Mutations in a nanobody designed against a Shewanella DUF2441 protein

The target was a DUF2441 domain-containing protein from Shewanella.

Target sequence: MATYFTVDRSGTLLPESIINLRIDYSKIHIYAIENLITTEELINRTHQLYPDGLSNFGVQYLHEHNLIVKDTQTRQSLNFAPHIPVLEGIFEQVRLNEFPERPSRMQSMFGWCTKPDAVVFKEAHGNVHNIFEVHSGNAFIADQNLLYLGASIMGTYEFARKYWSGDRSNNYKPEAVIPLPSDIGVVVI

Starting nanobody, numbered sequentially along its chain: EVQLVESGGGLVQPGGSLRLSCAASGFTFSNYEMSWVRQAPGKGLEWVSYIDRGGSFINYADSVKGRFTISRDNSKNTLYLQMNSLRAEDTASYYCAREDYSMGPSLVWGQGTLVTVSS

Computed backbone of the complex, before any changes:
């Protein structure tokens, strides 16, 4: 059991609670494949891939096509830049195929291994959100500087393989991939 | 403290050119992917262009492809947007943004620089 630190940018965390996977996607707005698949079919395929549900991150990346930035400067919706879904899609495919024992980012929340690192992130993102402890015994520590599109698809695959293997870049920046359900601790700032 | 300071905006006639600059400080610039985003008056944010850490992967929104060029100089901690063949619909505040994937996708933004394209 280890303690991690997360910045509550959505303002939805409750101290000393459990955050769970979500299994109800009834409000999903499907933008990109309207004529290829029904919403019901997509939800069913999502349940086949993730029968235990998704984290809020997973819902946003798999189903929502408007990224809502909740800091004080950009409270408006921003459509995904084209590279963001590609990066996350490639990383999840590499995990599924080569590292199935690692927790899916689509079923995880994220945290910092140290409080000072969480504070730096909070300060960079408007400095208005609480930092919570998150307690987990099964988090995966990965180098977030490996979350990177390479110059080619194969290059991106190699970054993904290094990420999921737990390799470190020269500028190691650890992040905790914390599978849900997970225990939310106290507010620490 | 992370800071992004945009400059180079102003008033320009249709068909004209401007070069925007963004001075970055408080972080290791070469370790981050960067984007330009814009907000037209009364509208939402629109992603414009992306450049990776080393400048080897670049992407543009369809609305600016062929007219705008993103570049970076990691030795000067500076991001650039060369805007050519400007149109009235390019009128917006332009923001330099550091890509941040920690805790889900987000951007760290500058204060913006206003570009006005009118005859």

All structures and effects on binding reported here were computed, and none was measured by experiment.

1. The mutation G54->E, in the nanobody's CDR2, raised predicted affinity. Glutamate only grazed target Y148, as glycine had, and binder D100 lost a hydrogen bond to target H125, so the contacts did not explain the gain. This variant became the working design.

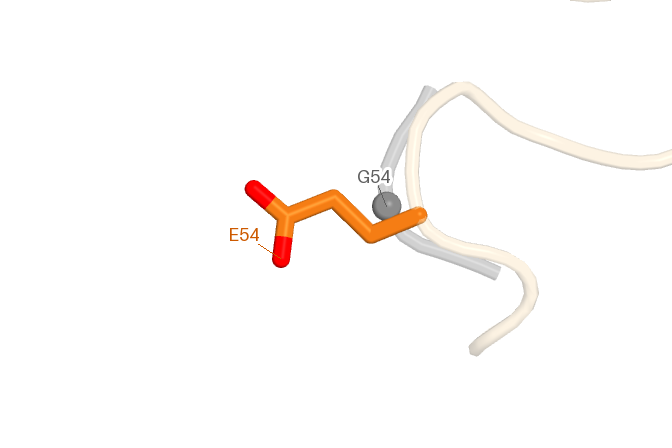
G54->E, with the old side chain gray and the new one orange; target residues, blue in close-ups, are too distant to appear. Here and below, any dashes link polar atoms that lie close in one sampled model; the discussion ignores those that don't recur across predictions.

2. With N59->F in CDR2 and M103->Q in CDR3, predicted affinity rose sharply. N59 had scarcely reached target P82, whereas F59 rested against target H83. Q103 retained most of methionine's packing and its backbone hydrogen bonds to target R9 and E175, while adding hydrogen bonds to target T6, W112 and the V7 backbone. An amide plausibly satisfied polar groups in this pocket that methionine could not, although neither mutation could be credited alone. Both were carried forward.

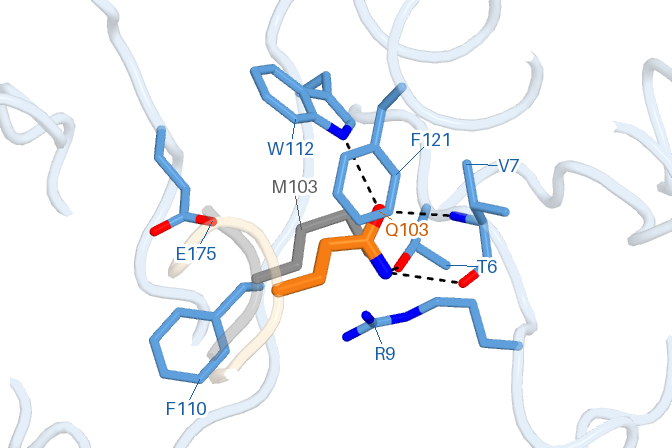
M103->Q among target T6, V7, R9, F110, W112, F121 and E175.

3. The CDR2 mutation F59->E left predicted affinity about level. Glutamate lay against target H83, as phenylalanine had, and also hydrogen-bonded to its side chain and backbone. Those bonds may only have repaid the cost of stripping water from a carboxylate. The working design kept F59.

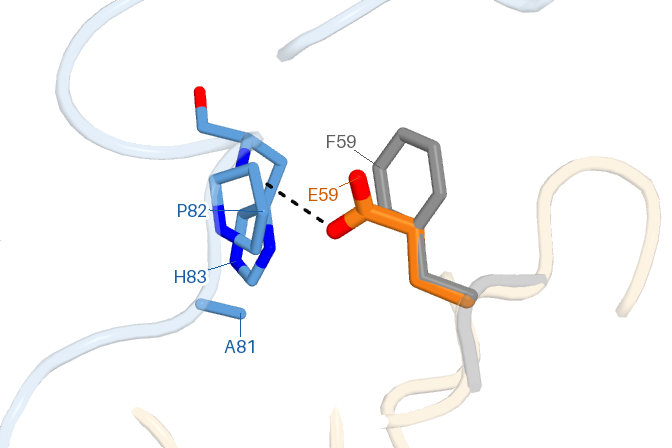
F59->E beside target A81, P82 and H83.

4. A variant carrying P105->F in CDR3 greatly outperformed the working design in silico. Proline had touched target F57, Y61, L67, F80 and I84. Phenylalanine kept only L67 and I84, nonpolar partners suited to its ring, but gained a backbone hydrogen bond to target R9. Nearby, binder D100 left target F121 and H125 for a salt bridge with K173, while binder Q103 and S106 settled against target W112 and F121, respectively. Replacing the rigid proline with a large hydrophobic residue may have reseated the loop. F105 joined the working design.

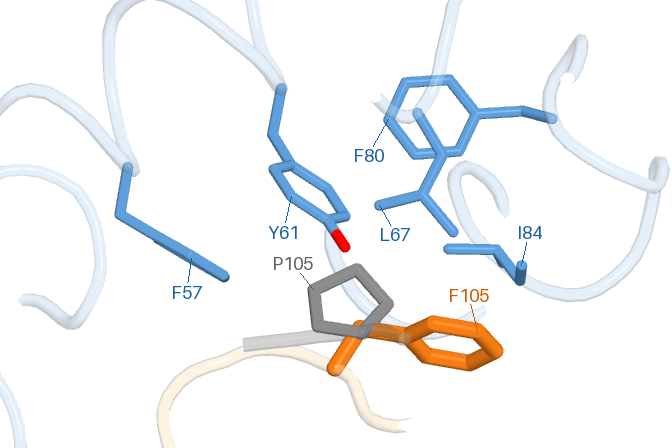
P105->F with target F57, Y61, L67, F80 and I84.

5. By the model, E99->Y in CDR3 made the nanobody far less likely to bind. Glutamate's hydrogen bond to target H83 gave way to tyrosine packing against target A81, which binder W47 no longer contacted. Binder E33 picked up a bond to H83, apparently without making up for the lost glutamate or the added bulk. The mutation was discarded.

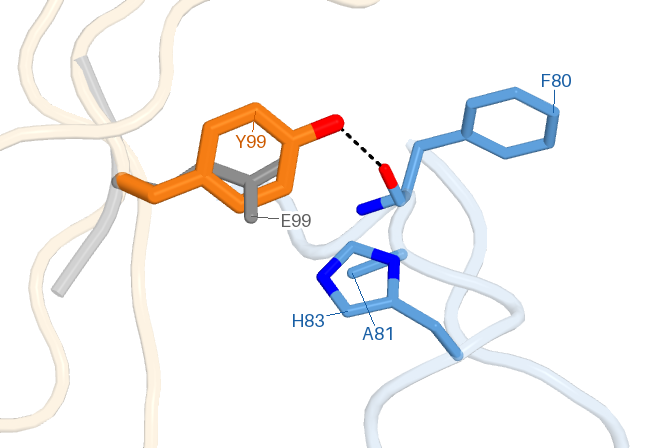
E99->Y near target F80, A81 and H83.

6. Predicted affinity fell steeply with G104->V in CDR3. Glycine had lightly brushed target F57, Y61, E88, R105 and F110. Valine formed a backbone hydrogen bond to target R9, but binder Q103 lost its own, and binder D100 and S102 both lost their bonds to target K173. A branched side chain probably distorted a stretch of loop that relied on glycine's small size or flexibility. G104 was retained.

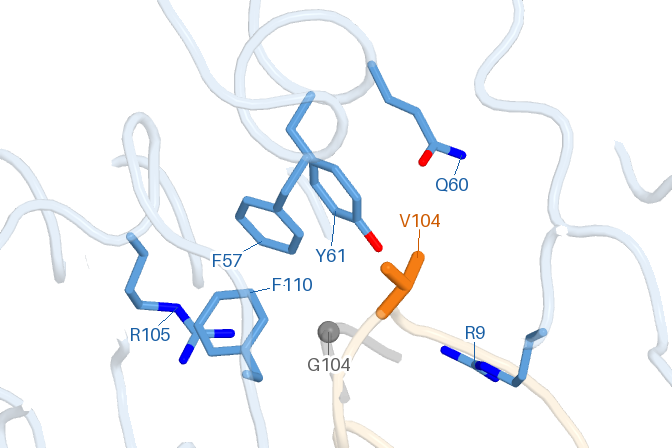
G104->V amid target R9, F57, Q60, Y61, R105 and F110.

7. The CDR3 pair S102->D and F105->L underperformed in silico. Serine had hydrogen-bonded to target Q144 and K173. Aspartate took over the K173 salt bridge from binder D100, but sat close to the like charge of target E175. Leucine preserved the contacts with target L67 and I84, while its backbone bond moved from target R9 to Y61. Either repulsion or loss of the ring could have been responsible, and neither mutation was kept.

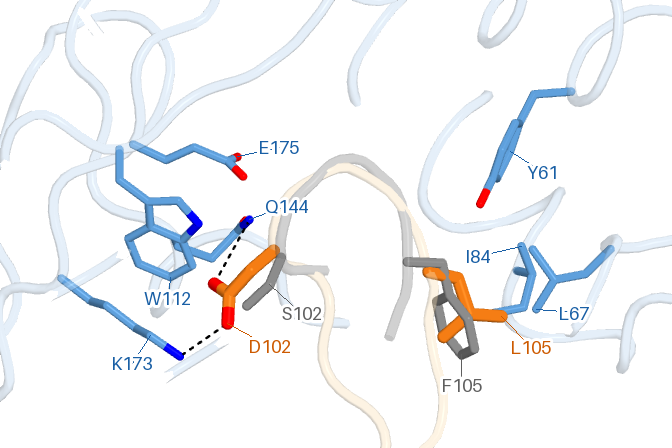
S102->D and F105->L with target Y61, L67, I84, W112, Q144, K173 and E175.

8. In CDR2, D52->N was predicted to be harmless, though of no benefit. Asparagine reproduced both the hydrogen bond and the packing that aspartate had made with target Y148, suggesting that shape and polarity mattered more here than charge. The working design was unchanged.

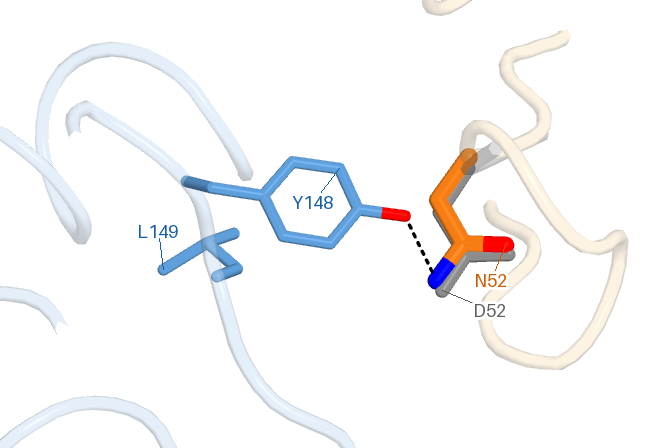
D52->N beside target Y148 and L149.

9. Lengthening an acidic CDR3 side chain through D100->E made little difference to predicted affinity. The salt bridge to target K173 survived, while binder Y32 replaced S102 as a hydrogen-bond partner of that lysine. The flexible lysine seemed able to accommodate either acid, and D100 stayed in place.

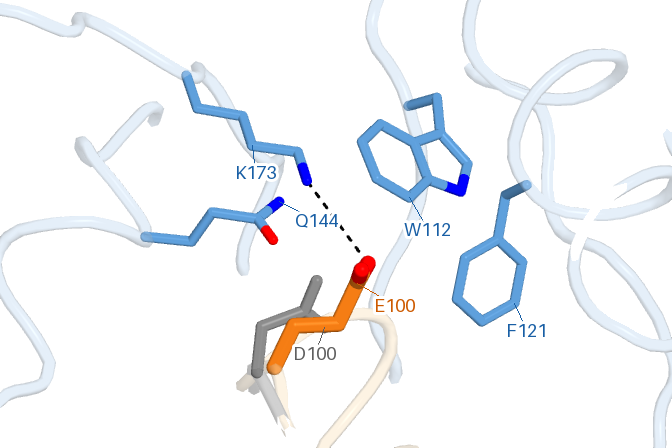
D100->E with target W112, F121, Q144 and K173.

10. The variant combining R53->V in CDR2 with E99->S in CDR3 was expected to be a much weaker binder. Valine still leaned on target Y148 but lacked arginine's hydrogen bonds to that residue and to the target N145 backbone. A bond that binder E54 had by then formed with Y148 also disappeared. Serine, shorter than glutamate, lost the bond to target H83 and found no stable partner. With both sites disturbed, the loss could not be apportioned, and the pair was dropped.

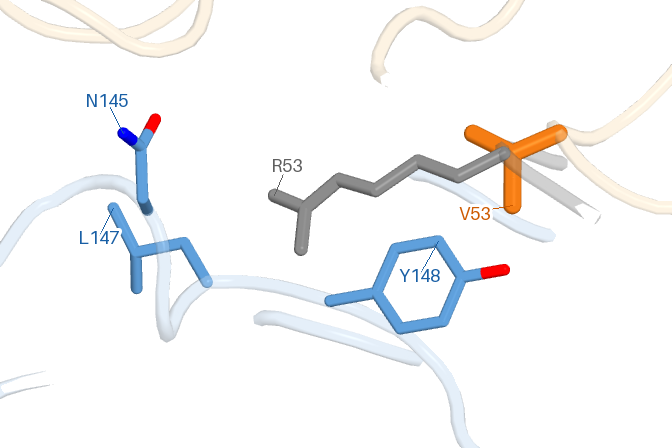
R53->V near target N145, L147 and Y148.

11. Together, D100->S and F105->G in CDR3 were predicted to be very harmful. Serine gave up the salt bridge to target K173. Glycine preserved the backbone bond to target R9 but had no side chain to cover L67 and I84. Binder S102 also lost contacts with target W112, F121 and K173. The missing charge, the missing hydrophobic surface and a looser loop may each have contributed. Neither mutation was adopted.

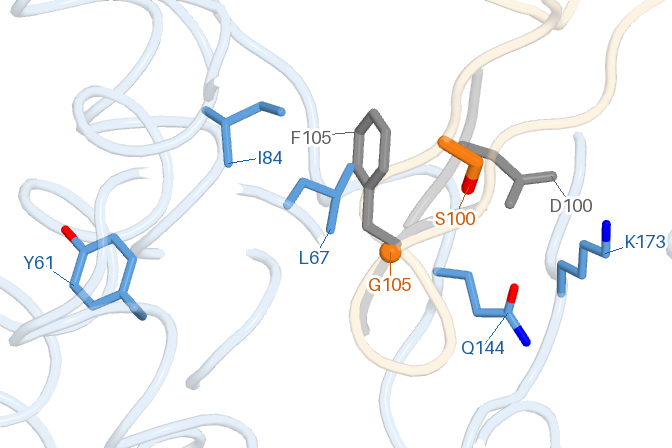
F105->G and D100->S with target Y61, L67, I84, Q144 and K173.

12. The CDR3 mutation Y101->S lowered predicted affinity. Tyrosine had spanned target L87 and L147, whereas serine reached only L147. Further along the loop, binder Q103 lost its packing with target W112, and binder F105 its backbone bond to target R9. The ring probably both covered the leucines and helped position CDR3, and it remained in the working design.

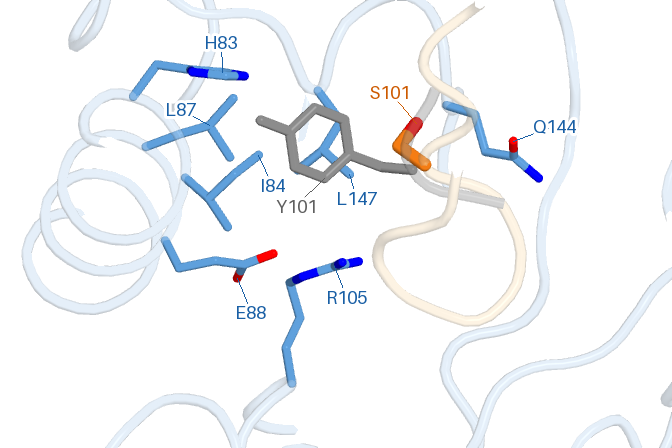
Y101->S among target H83, I84, L87, E88, R105, Q144 and L147.

13. A variant with R53->I and the reversion F59->N, both in CDR2, underperformed by a wide margin in silico. Isoleucine lost arginine's hydrogen bonds and only skimmed target Y148. Asparagine exchanged the packing against target H83 for a glancing contact with P82. Both changes appeared to loosen the hold of CDR2, in unknown proportions, and both were set aside.

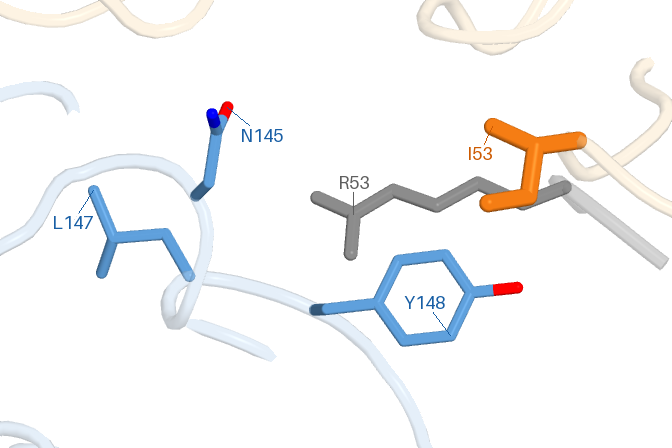
R53->I near target N145, L147 and Y148.

14. Made alone, R53->L left the nanobody less likely to bind, by the model. Leucine maintained the packing and the backbone hydrogen bond with target Y148, yet the bond to the target N145 backbone vanished, as did that between binder E54 and Y148. Valine and isoleucine had lost these same bonds, which suggested that nonpolar contact could not replace arginine's long, hydrogen-donating side chain. R53 was kept.

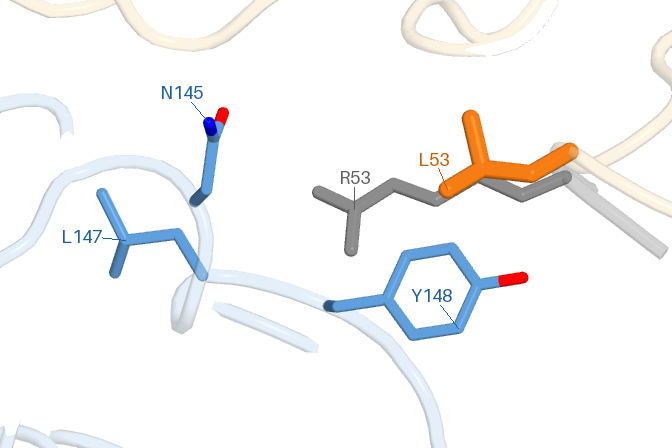
R53->L near target N145, L147 and Y148.

15. Predicted affinity fell when Y50->N in CDR2 accompanied Y101->I in CDR3. Asparagine stayed against target H83 and added a hydrogen bond to it. Isoleucine, like serine before it, contacted target L147 but not L87, and the salt bridge from binder D100 to target K173 broke. Hydrophobicity without tyrosine's reach may have been insufficient at position 101, although that mutation was not isolated. The working design took neither.

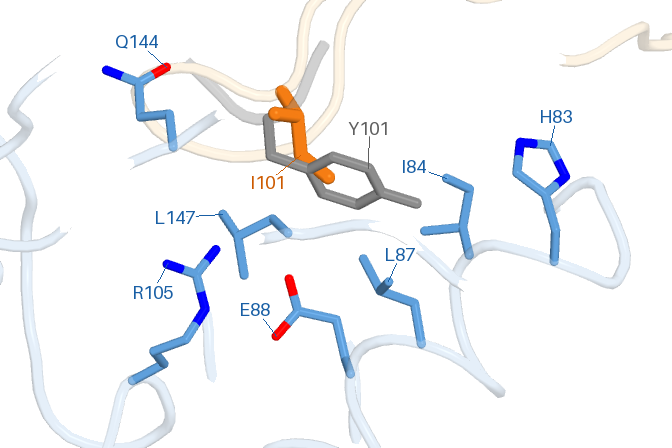
Y101->I among target H83, I84, L87, E88, R105, Q144 and L147.

16. The single CDR2 mutation Y50->L was expected to give a far weaker binder. Leucine met target H83 as tyrosine had, so the local contact did not explain the decline. Elsewhere, binder E54 and F105 lost their hydrogen bonds to target Y148 and R9, respectively, and binder Q103 its packing with target W112. Tyrosine may therefore have helped to orient both loops, and it was retained.

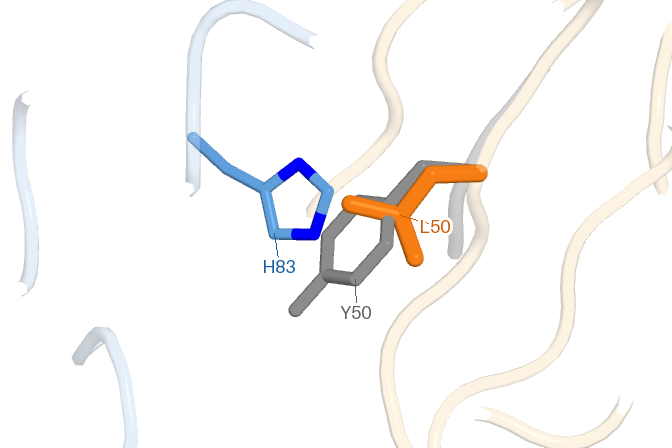
Y50->L beside target H83.

17. With Q103->E in CDR3, the variant performed on a par with the working design in silico. Glutamate reproduced all of glutamine's contacts, including the hydrogen bonds to target T6, W112 and the V7 backbone. The pocket seemed to accept a hydrogen-bond acceptor of this length whether charged or neutral. Q103 remained.

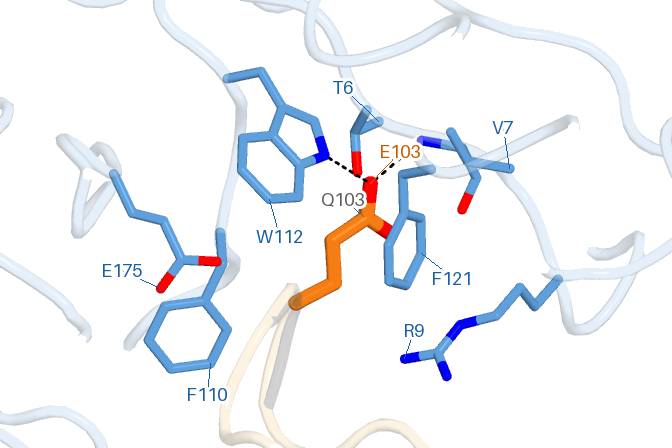
Q103->E among target T6, V7, R9, F110, W112, F121 and E175.

18. Combining F57->L in the binder's CDR2 with Q103->V in CDR3 caused a large fall in predicted affinity. Leucine preserved phenylalanine's contact with target L149. Valine lay against target F110, W112 and F121 but lost the hydrogen bonds to T6, V7, W112 and E175. The contacts pointed to the short, nonpolar valine as the likelier cause, without excluding the leucine. Both mutations were rejected.

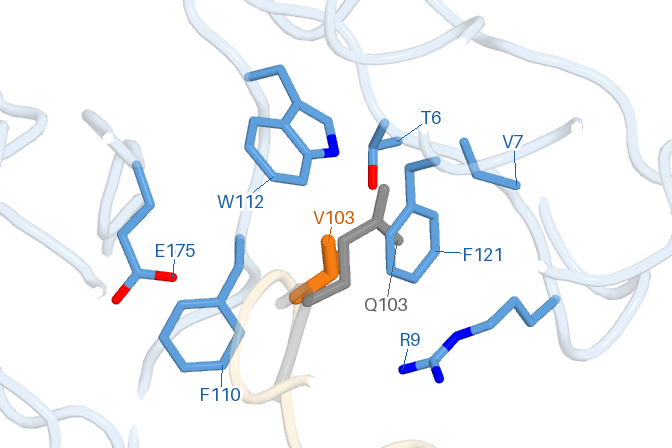
Q103->V among target T6, V7, R9, F110, W112, F121 and E175.

The best design overall was variant 4, which carried G54->E, N59->F, M103->Q and P105->F. It far outperformed the starting nanobody in silico, and its interface was predicted with confidence.

Final sequence: EVQLVESGGGLVQPGGSLRLSCAASGFTFSNYEMSWVRQAPGKGLEWVSYIDREGSFIFYADSVKGRFTISRDNSKNTLYLQMNSLRAEDTASYYCAREDYSQGFSLVWGQGTLVTVSS

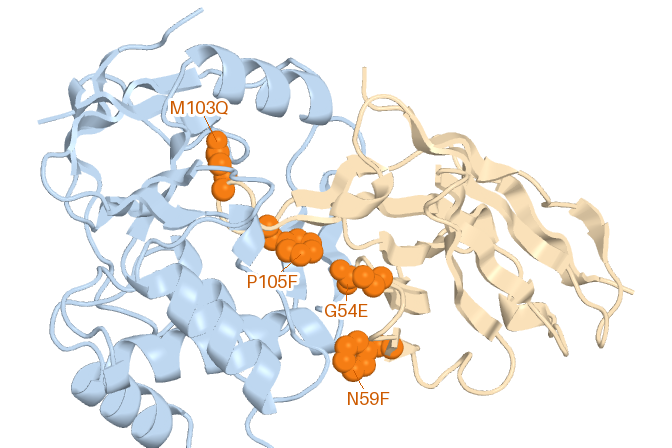
The final complex, with the target pale blue, the binder pale orange and the side chains that differ from the start as orange spheres.

For this target, the predictions favored a CDR3 that combined well-placed polar groups with hydrophobic bulk. At binder position 103, glutamine or glutamate suited the pocket formed by target T6, V7, W112 and F121, and at position 100 either acid could pair with target K173. Binder E99 was preferred beside target H83, Y101 across target L87 and L147, and F105 against target L67 and I84, with glycine at binder position 104. Binder S102 offered a neutral hydrogen-bond partner near the acidic target E175.

In CDR2, the predictions favored binder Y50 against target H83, together with phenylalanine or glutamate at position 59. Around target N145 and Y148, they favored binder R53 flanked by aspartate or asparagine at 52 and glutamate at 54. Framework contacts with target V69, Q76, L78 and A81 also formed part of the interface but were not tested.

Single mutations argued against leucine at binder position 50 or 53, tyrosine at 99, serine at 101 and valine at 104. Paired mutations cautioned, less firmly, against serine at 99 or 100, aspartate at 102, valine at 103 and smaller residues at 105. A new hydrogen bond did not by itself ensure higher predicted affinity, and the model tended to favor side chains that also left their neighbors' contacts intact.